The target is a transcription regulator of the PadR family, possibly just one domain of the full protein. The site on it is formed by helices, a strand and neighboring loops, and the binder is a 126-residue nanobody. All structures here were modelled, and all binding outcomes are predictions drawn from them, not measurements.

Target sequence: MDDLTGFQRDLLVVAAGLDTPNGLDIKSDLETYYTGNINHGRLYPNLDTLVDKGLLEKTKADERTNHYLLTDRGKRELQSRREWEDQYVPTPADDSDGHPTARN

Starting nanobody: QVQLVESGGGLVQAGDSLRLSCAASGRTFIGGLMAWFRQAPGKEREFVAAIQMLFGDTYYADSVRGRFTISKDNAKNTVNLRMNSLKSEDTAIYYCAAARSSRRLRPSDPSAYNYWGQGTQVTVSS

Computed backbone of the complex, before any changes:
């Protein structure tokens, strides 16, 4: 995670939260958070970097599109990042009794 | 070909503990939710607990909070429900459910879930 740009981290998060996304699915969803559009020339090289680093797996959906799926390493990196962040910015409890969210 | 299989149901006495398990096959639910719902005779299906499969965030119905604990084992692609201090009101068929994505979903809404198990009976006698 420390060797990723902020944009690459955001791409990884969005890909992890979507059901079997292609590149356009990731782009469209991240644009709901960003103030500007993400062009293809920025999008695909950064998705490929995440694949090269073993955080995403690229599989063919059809001749012109690929799915980007979180790998086991990508999973562990996101979990570790969130555990580290929680030491400084704790996740609010979702429980009405005030109990913190438990992690497995 | 996704399949959810519940186990661990049975007949117990009030105050006892019981552990349910749900094994998922056919795919992982890495960015999704897995949950337990229950349905007592003559009542509507109600939410019990859910867990986000990547981060482990948990959600509980108020009726079970503090008594039940949901947990996951991603290596086995399973979700467990440890039920402590069981009451006769907990008698129901318990269903495992799974959603492929957790984005913009309410964990307590049954329409959020794409897959359902066959259910396992839990009966609590006084």
């Amino acid at each position: 995670m420390d060797d990723l740009t902020g944009f690459q981290r955001d791409l990884l998060v969005v890909a992890a939260g979507l059901d079997t996304p292609n590149g356009l699915d990731i782009k469209s969803d991240l644009e709901t958070y960003y103030t500007g559009n993400i062009n293809h020339g920025r999008l695909y090289p950064n998705l490929d970097t995440l694949v090269d680093k073993g955080l995403l797996e690229k599989t063919k959906a059809d001749e012109r599109t690929n799915h980007y799926l979180l790998t086991d390493r990508g999973k562990r990196e996101l979990q570790s990042r969130r555990e580290w962040e929680d030491q400084y910015v704790p996740t609010p409890a979702d429980d009405s009794d005030g109990h913190p969210t438990a992690r497995n | 070909q996704v399949q959810l299989v519940e186990s661990g149901g049975g007949l117990v006495q009030a105050g006892d503990s019981l552990r349910l398990s749900c094994a998922a096959s056919g795919r992982t639910f890495i960015g999704g939710l897995m949950a337990w719902f229950r349905q007592a005779p003559g009542k509507e299906r109600e939410f019990v607990a859910a867990i986000q499969m990547l981060f482990g965030d948990t959600y509980y119905a108020d009726s079970v909070r503090g008594r039940f604990t949901i947990s996951k084992d991603n290596a086995k692609n399973t979700v467990n429900l440890r039920m402590n201090s069981l009451k006769s009101e907990d008698t129901a068929i318990y269903y495992c459910a799974a959603a492929r994505s957790s984005r913009r979903l309410r964990p307590s809404d049954p329409s959020a879930y794409n897959y359902w198990g066959q259910g396992t009976q839990v009966t609590v006698s006084s």

Numbering runs sequentially along each chain, not by an antibody scheme. Every substitution was made in the nanobody, on the best design so far, and judged against that design.

The first candidate was p.Phe55His, in CDR2, where the phenylalanine lay against the target's Arg82. Predicted affinity fell sharply, and the variant could not be placed on the target with confidence. The smaller, more polar ring was probably a poor partner for the arginine and its surroundings.

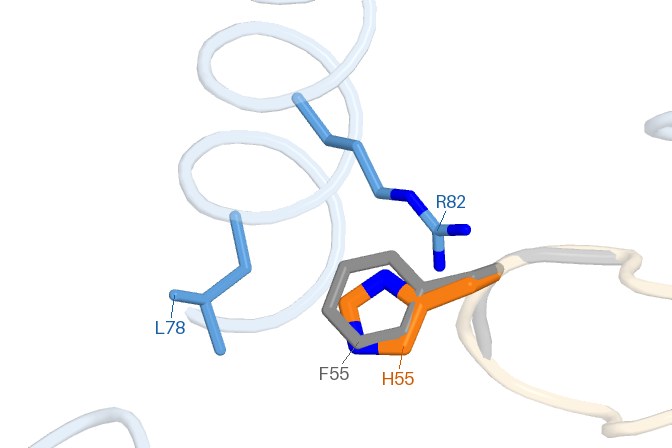
The p.Phe55His variant laid onto the earlier pose near target Leu78 and Arg82, with the old side chain gray, the new one orange and target residues blue. The close-ups each come from a single predicted structure, whose polar contacts are dashed; the text counts only contacts that most of the models share.

Two residues along, p.Asp57Ser replaced an aspartate that formed a salt bridge with the same Arg82. The modelled interaction got much weaker. No reliable pose emerged, plausibly because a neutral serine cannot balance the arginine's charge.

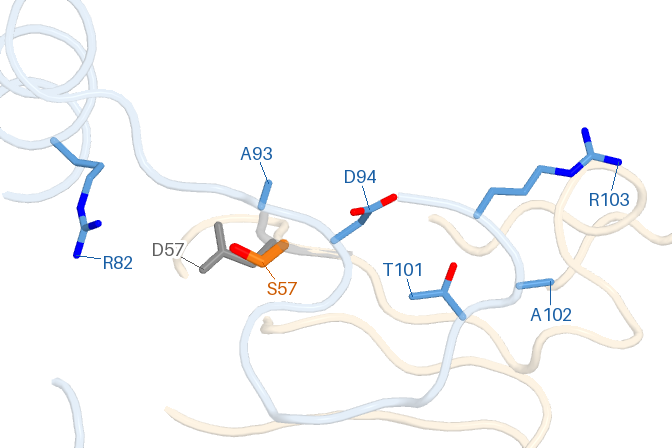
A close-up of p.Asp57Ser with target residues including Arg82, Ala93 and Asp94.

In CDR1, p.Gly31Leu added a side chain where glycine had only grazed the target's Ala16 and Gly17. Predicted affinity rose, and this became the best design so far. The pose shifted and the nanobody's Ile30 left target Lys75, but the leucine found no lasting partner, so contacts do not explain the gain.

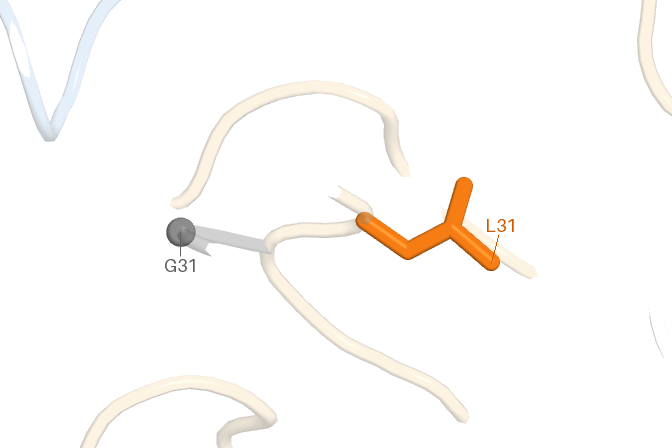
The p.Gly31Leu site, with the old binder laid onto the new pose and no target residue close enough to draw.

Next came p.Ser108Tyr in CDR3, at a serine that skimmed target Asp97 and His99. Predicted affinity stayed about level, and the serine was kept. In a shifted pose, the tyrosine hydrogen-bonded to the backbone of target Asp97 and Gly98 and rested on Gly98 and His99. The nanobody's Arg103 gained a hydrogen bond to target Thr32, while its Ser101 lost one to target Gly17. Gains and losses may have cancelled.

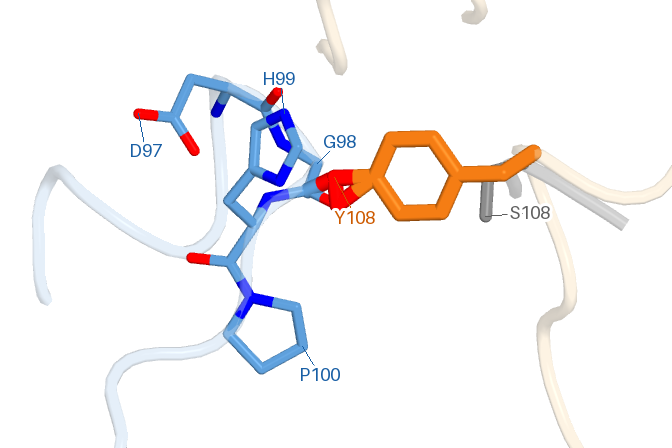
The p.Ser108Tyr substitution beside target Asp97, Gly98, His99 and Pro100.

With p.Arg106Glu, a CDR3 arginine that leaned on target Asp97 had its charge reversed. This was computed to be strongly unfavorable, and the pose became uncertain. An acid so near Asp97 may have been repelled in this arrangement.

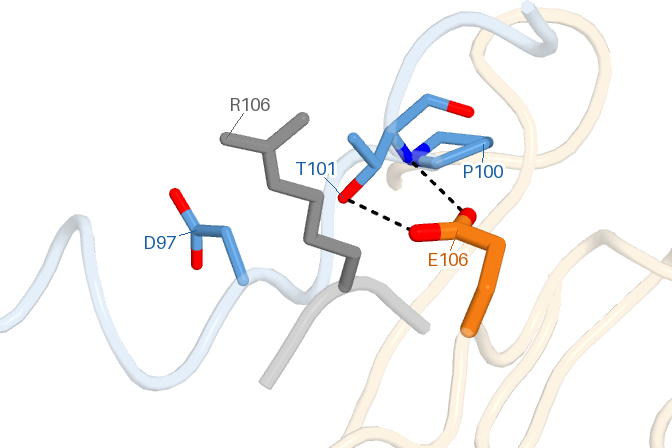
Target Asp97, Pro100 and Thr101 around p.Arg106Glu.

The substitution p.Leu33Ala shortened a CDR1 residue that had no consistent contact with the target. The modelled interaction got stronger, and the change was carried forward. Alanine made no regular contact either, but the pose moved, suggesting an indirect effect, perhaps on how the loops settled.

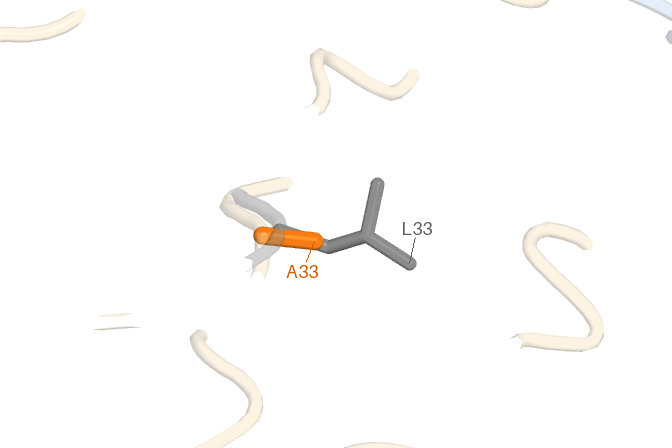
The p.Leu33Ala site, with no target residue near enough to show.

Back in CDR3, p.Pro107Val exchanged a proline that lightly brushed target Gly98. Predicted affinity hardly moved, so proline remained. Valine had no persistent contact, which suggests that the light touch had contributed little.

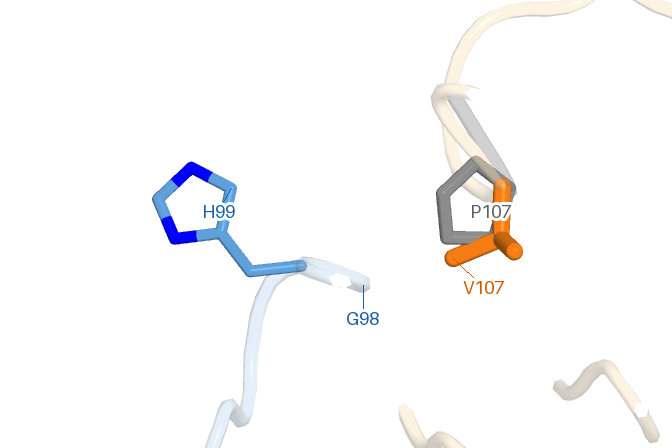
A view of p.Pro107Val with target Gly98 and His99.

By then the nanobody's Phe55 lay across target Leu78, Gln79 and Arg82, and p.Phe55Asp put an acid in its place. Predicted affinity decreased steeply, leaving no trustworthy pose. Although aspartate could in principle pair with Arg82, this patch seemed to need a broad nonpolar surface.

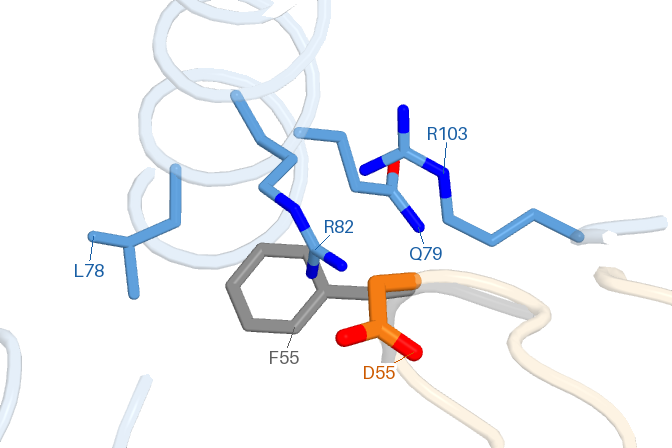
The p.Phe55Asp variant laid onto the earlier pose, near target Leu78, Gln79 and Arg82.

The candidate p.Ser101Gly removed a CDR3 side chain that hydrogen-bonded to the backbone of target Gly17. Predicted affinity was lower. Glycine only skirted target Gly17, Leu18 and Asp19, though the nanobody's Ile30 regained its contact with Lys75. The cost may have come from a looser fit or a more flexible loop.

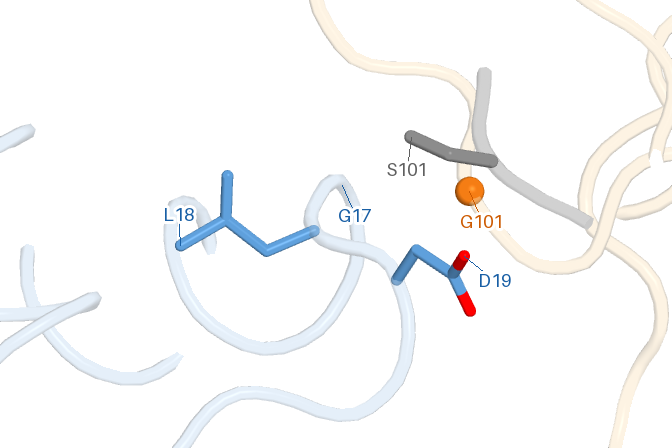
The p.Ser101Gly substitution next to target Gly17, Leu18 and Asp19.

In the best design so far, CDR1's Ile30 still had no stable partner, and p.Ile30Asp made it acidic. Predicted affinity increased, and the aspartate was retained. It lay against target Lys75 and formed a salt bridge with it, while the neighboring Leu31 settled onto target Leu70 and Lys75. The charge pair likely anchored CDR1, outweighing the loss of the hydrogen bond from the nanobody's Ser101 to Gly17.

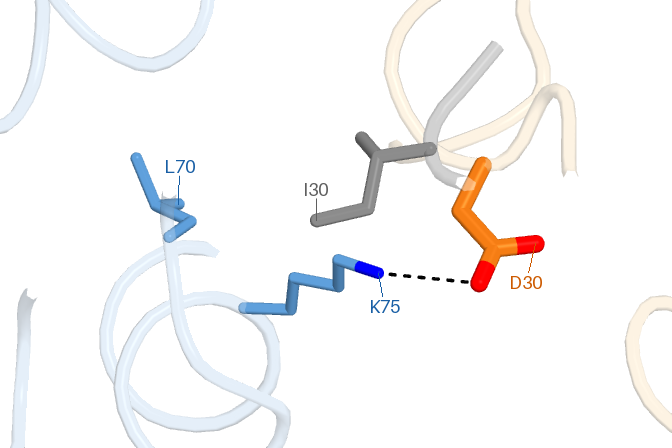
A close-up of p.Ile30Asp with target Leu70 and Lys75.

The CDR3 substitution p.Arg103Lys altered a residue that touched target Leu18, formed a salt bridge with Asp29 and shared a backbone hydrogen bond with Gly17. The modelled interaction was essentially unchanged, and arginine stayed. Lysine lost the Leu18 contact but kept both bonds, so either positive side chain appeared to serve.

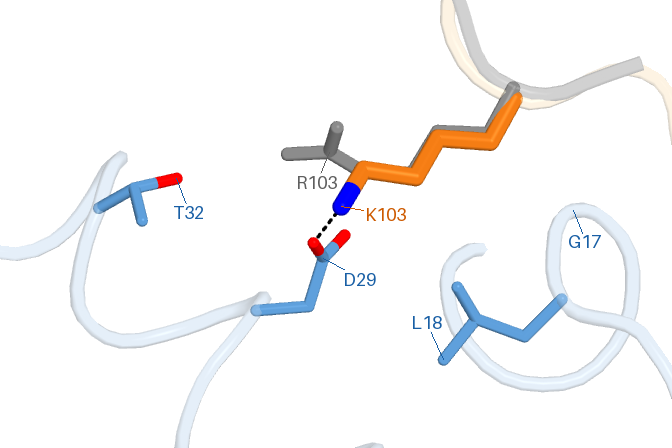
Target Gly17, Leu18, Asp29 and Thr32 around p.Arg103Lys.

With p.Asp57Asn, the nanobody's salt-bridge partner for target Arg82 kept its shape but became neutral. Predicted affinity dropped a long way. Asparagine only grazed target Arg82 and Thr91, and CDR1 lost Asp30's hold on Lys75 and Leu31's on Leu70. New hydrogen bonds from the nanobody's Ser101 and Ser102 to target Gly17 did not compensate. Taken with the serine result, this pointed to the negative charge as the important feature.

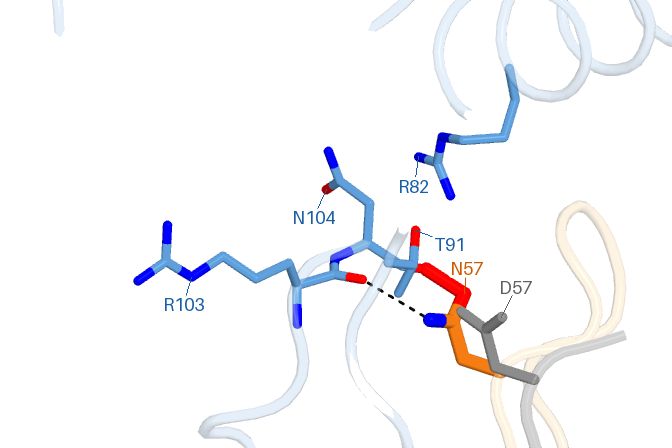
The p.Asp57Asn substitution with target residues including Arg82 and Thr91.

Then p.Leu31Gln made a polar residue of the CDR1 leucine resting on target Leu70 and Lys75. Predicted affinity was much the same, and leucine was kept. Glutamine preserved both contacts and added a hydrogen bond to the backbone of target Ala16, while the nanobody's Leu54 slipped off Leu78. A neutral side chain with enough reach seemed sufficient.

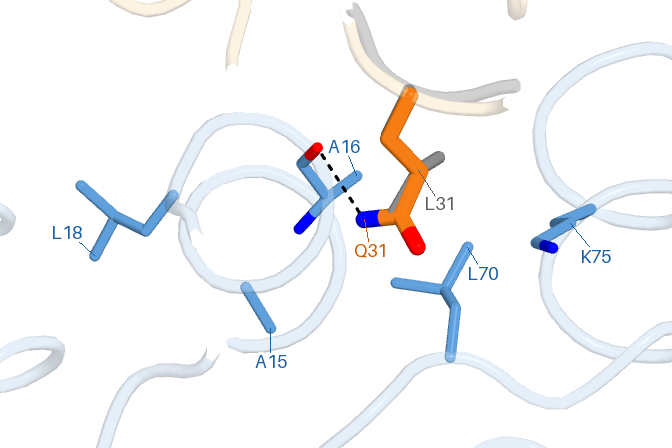
A view of p.Leu31Gln with target residues including Ala16, Leu70 and Lys75.

At the same leucine, still against Leu70 and Lys75, p.Leu31Asp introduced a shorter, charged side chain. The modelled interaction got weaker. Aspartate made only faint contact with target Ala16 and Leu70, and the nanobody's Asp30 ended up near the like-charged target Asp72. Its Leu54 also left target Leu78, and its Ser101 traded contact with Leu18 for a hydrogen bond to Gly17. Poorer packing and surplus negative charge were the likely costs.

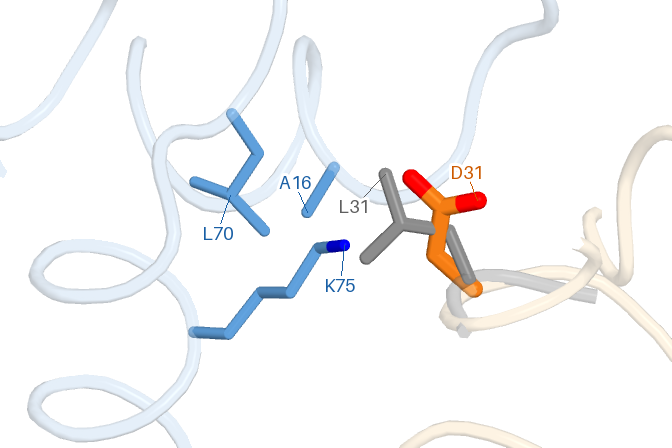
Target Ala16, Leu70 and Lys75 beside p.Leu31Asp.

In CDR2, p.Leu54Glu replaced a leucine nestled among target Lys75, Leu78 and Gln79, with a backbone hydrogen bond to Gln79. The change was computed to be highly unfavorable, and no dependable pose was found. Burying a carboxylate in this snug spot was probably too costly, even with a lysine nearby.

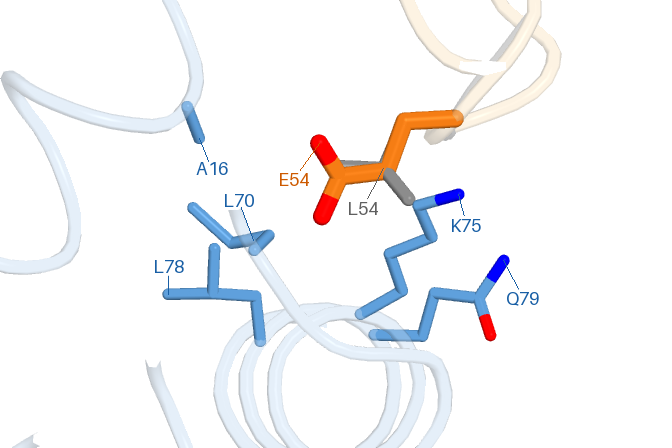
The p.Leu54Glu variant laid onto the earlier pose, with target residues including Lys75, Leu78 and Gln79.

The nanobody's Arg106 no longer had a regular target contact when p.Arg106Asp made it acidic. Predicted affinity showed no real change, and the substitution was not adopted. Aspartate also stayed clear of the target, though the nanobody's Tyr59 lost touch with target Asp94 and Gly98. The contrast with glutamate may reflect this position having since moved away from Asp97.

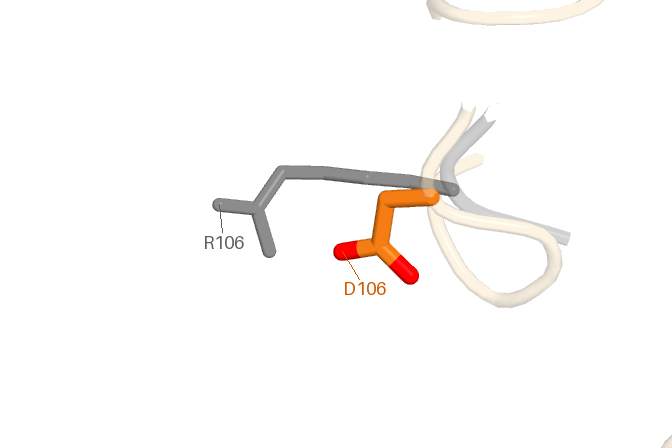
The p.Arg106Asp site, with no target residue within drawing range.

With p.Phe55Met, a flexible nonpolar chain replaced the CDR2 ring covering target Leu78, Gln79 and Arg82. Predicted affinity fell, though less than with histidine or aspartate. Methionine reached the same residues, but the nanobody's Asp30 and Leu31 lost their packing around Lys75 and Leu70. New contacts from its Phe29, Leu54 and Ser101 did not make up the difference. The flat, rigid ring may have seated the whole interface better.

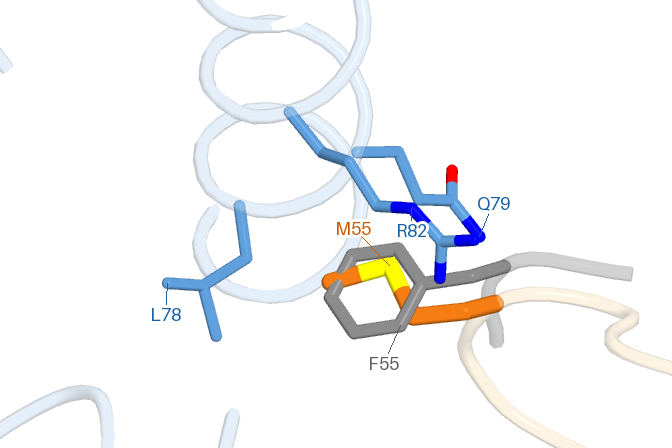
A close-up of p.Phe55Met with target Leu78, Gln79 and Arg82.

The CDR1 substitution p.Arg27Tyr changed an arginine that had formed a salt bridge with target Asp19 at the start but by now scarcely reached it. Predicted affinity held steady, and arginine remained. Tyrosine's contact was just as marginal, suggesting that the position mattered little in this pose.

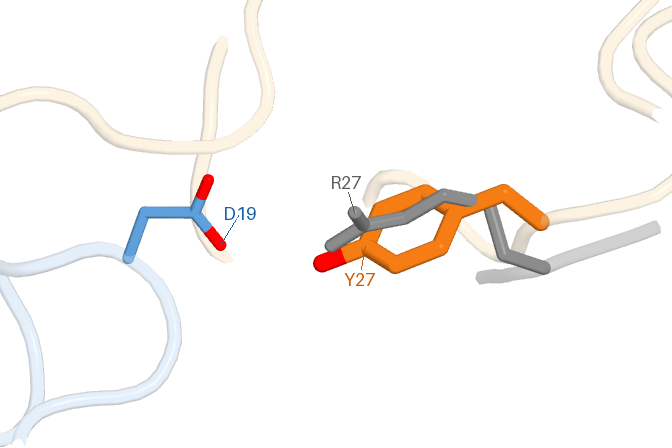
The p.Arg27Tyr substitution near target Asp19.

The best design overall carried p.Ile30Asp, p.Gly31Leu and p.Leu33Ala, all in CDR1. Its predicted affinity was far higher than the starting nanobody's, and its interface was modelled with confidence.

Final nanobody: QVQLVESGGGLVQAGDSLRLSCAASGRTFDLGAMAWFRQAPGKEREFVAAIQMLFGDTYYADSVRGRFTISKDNAKNTVNLRMNSLKSEDTAIYYCAAARSSRRLRPSDPSAYNYWGQGTQVTVSS

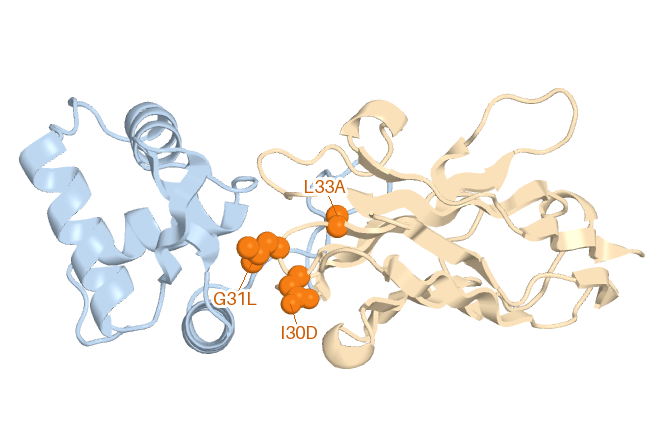
The whole final complex, with the target pale blue, the binder pale orange and the side chains that differ from the start as orange spheres.

For this target, the predictions favor a CDR2 core with leucine at 54 against target Lys75, Leu78 and Gln79, phenylalanine at 55 across Leu78, Gln79 and Arg82, and aspartate at 57 paired with Arg82. In CDR1 they favor aspartate at 30 for target Lys75, a neutral leucine or glutamine at 31 against Leu70 and Lys75, and alanine over leucine at 33. In CDR3 they favor serine over glycine at 101 and a positive side chain at 103 facing target Asp29. The nanobody's Arg100 also paired with target Asp19, and its Tyr59, Asp62 and Arg65 met the target loop from Asp94 to Gly98, but these positions were never varied.

The changes to avoid, by these predictions, are an acid at nanobody position 31, 54 or 55, histidine or methionine in place of Phe55, a neutral residue at 57, and an acid at 106 when it lies near target Asp97. Added charge was favored where it met an opposite charge without displacing a well-packed nonpolar side chain.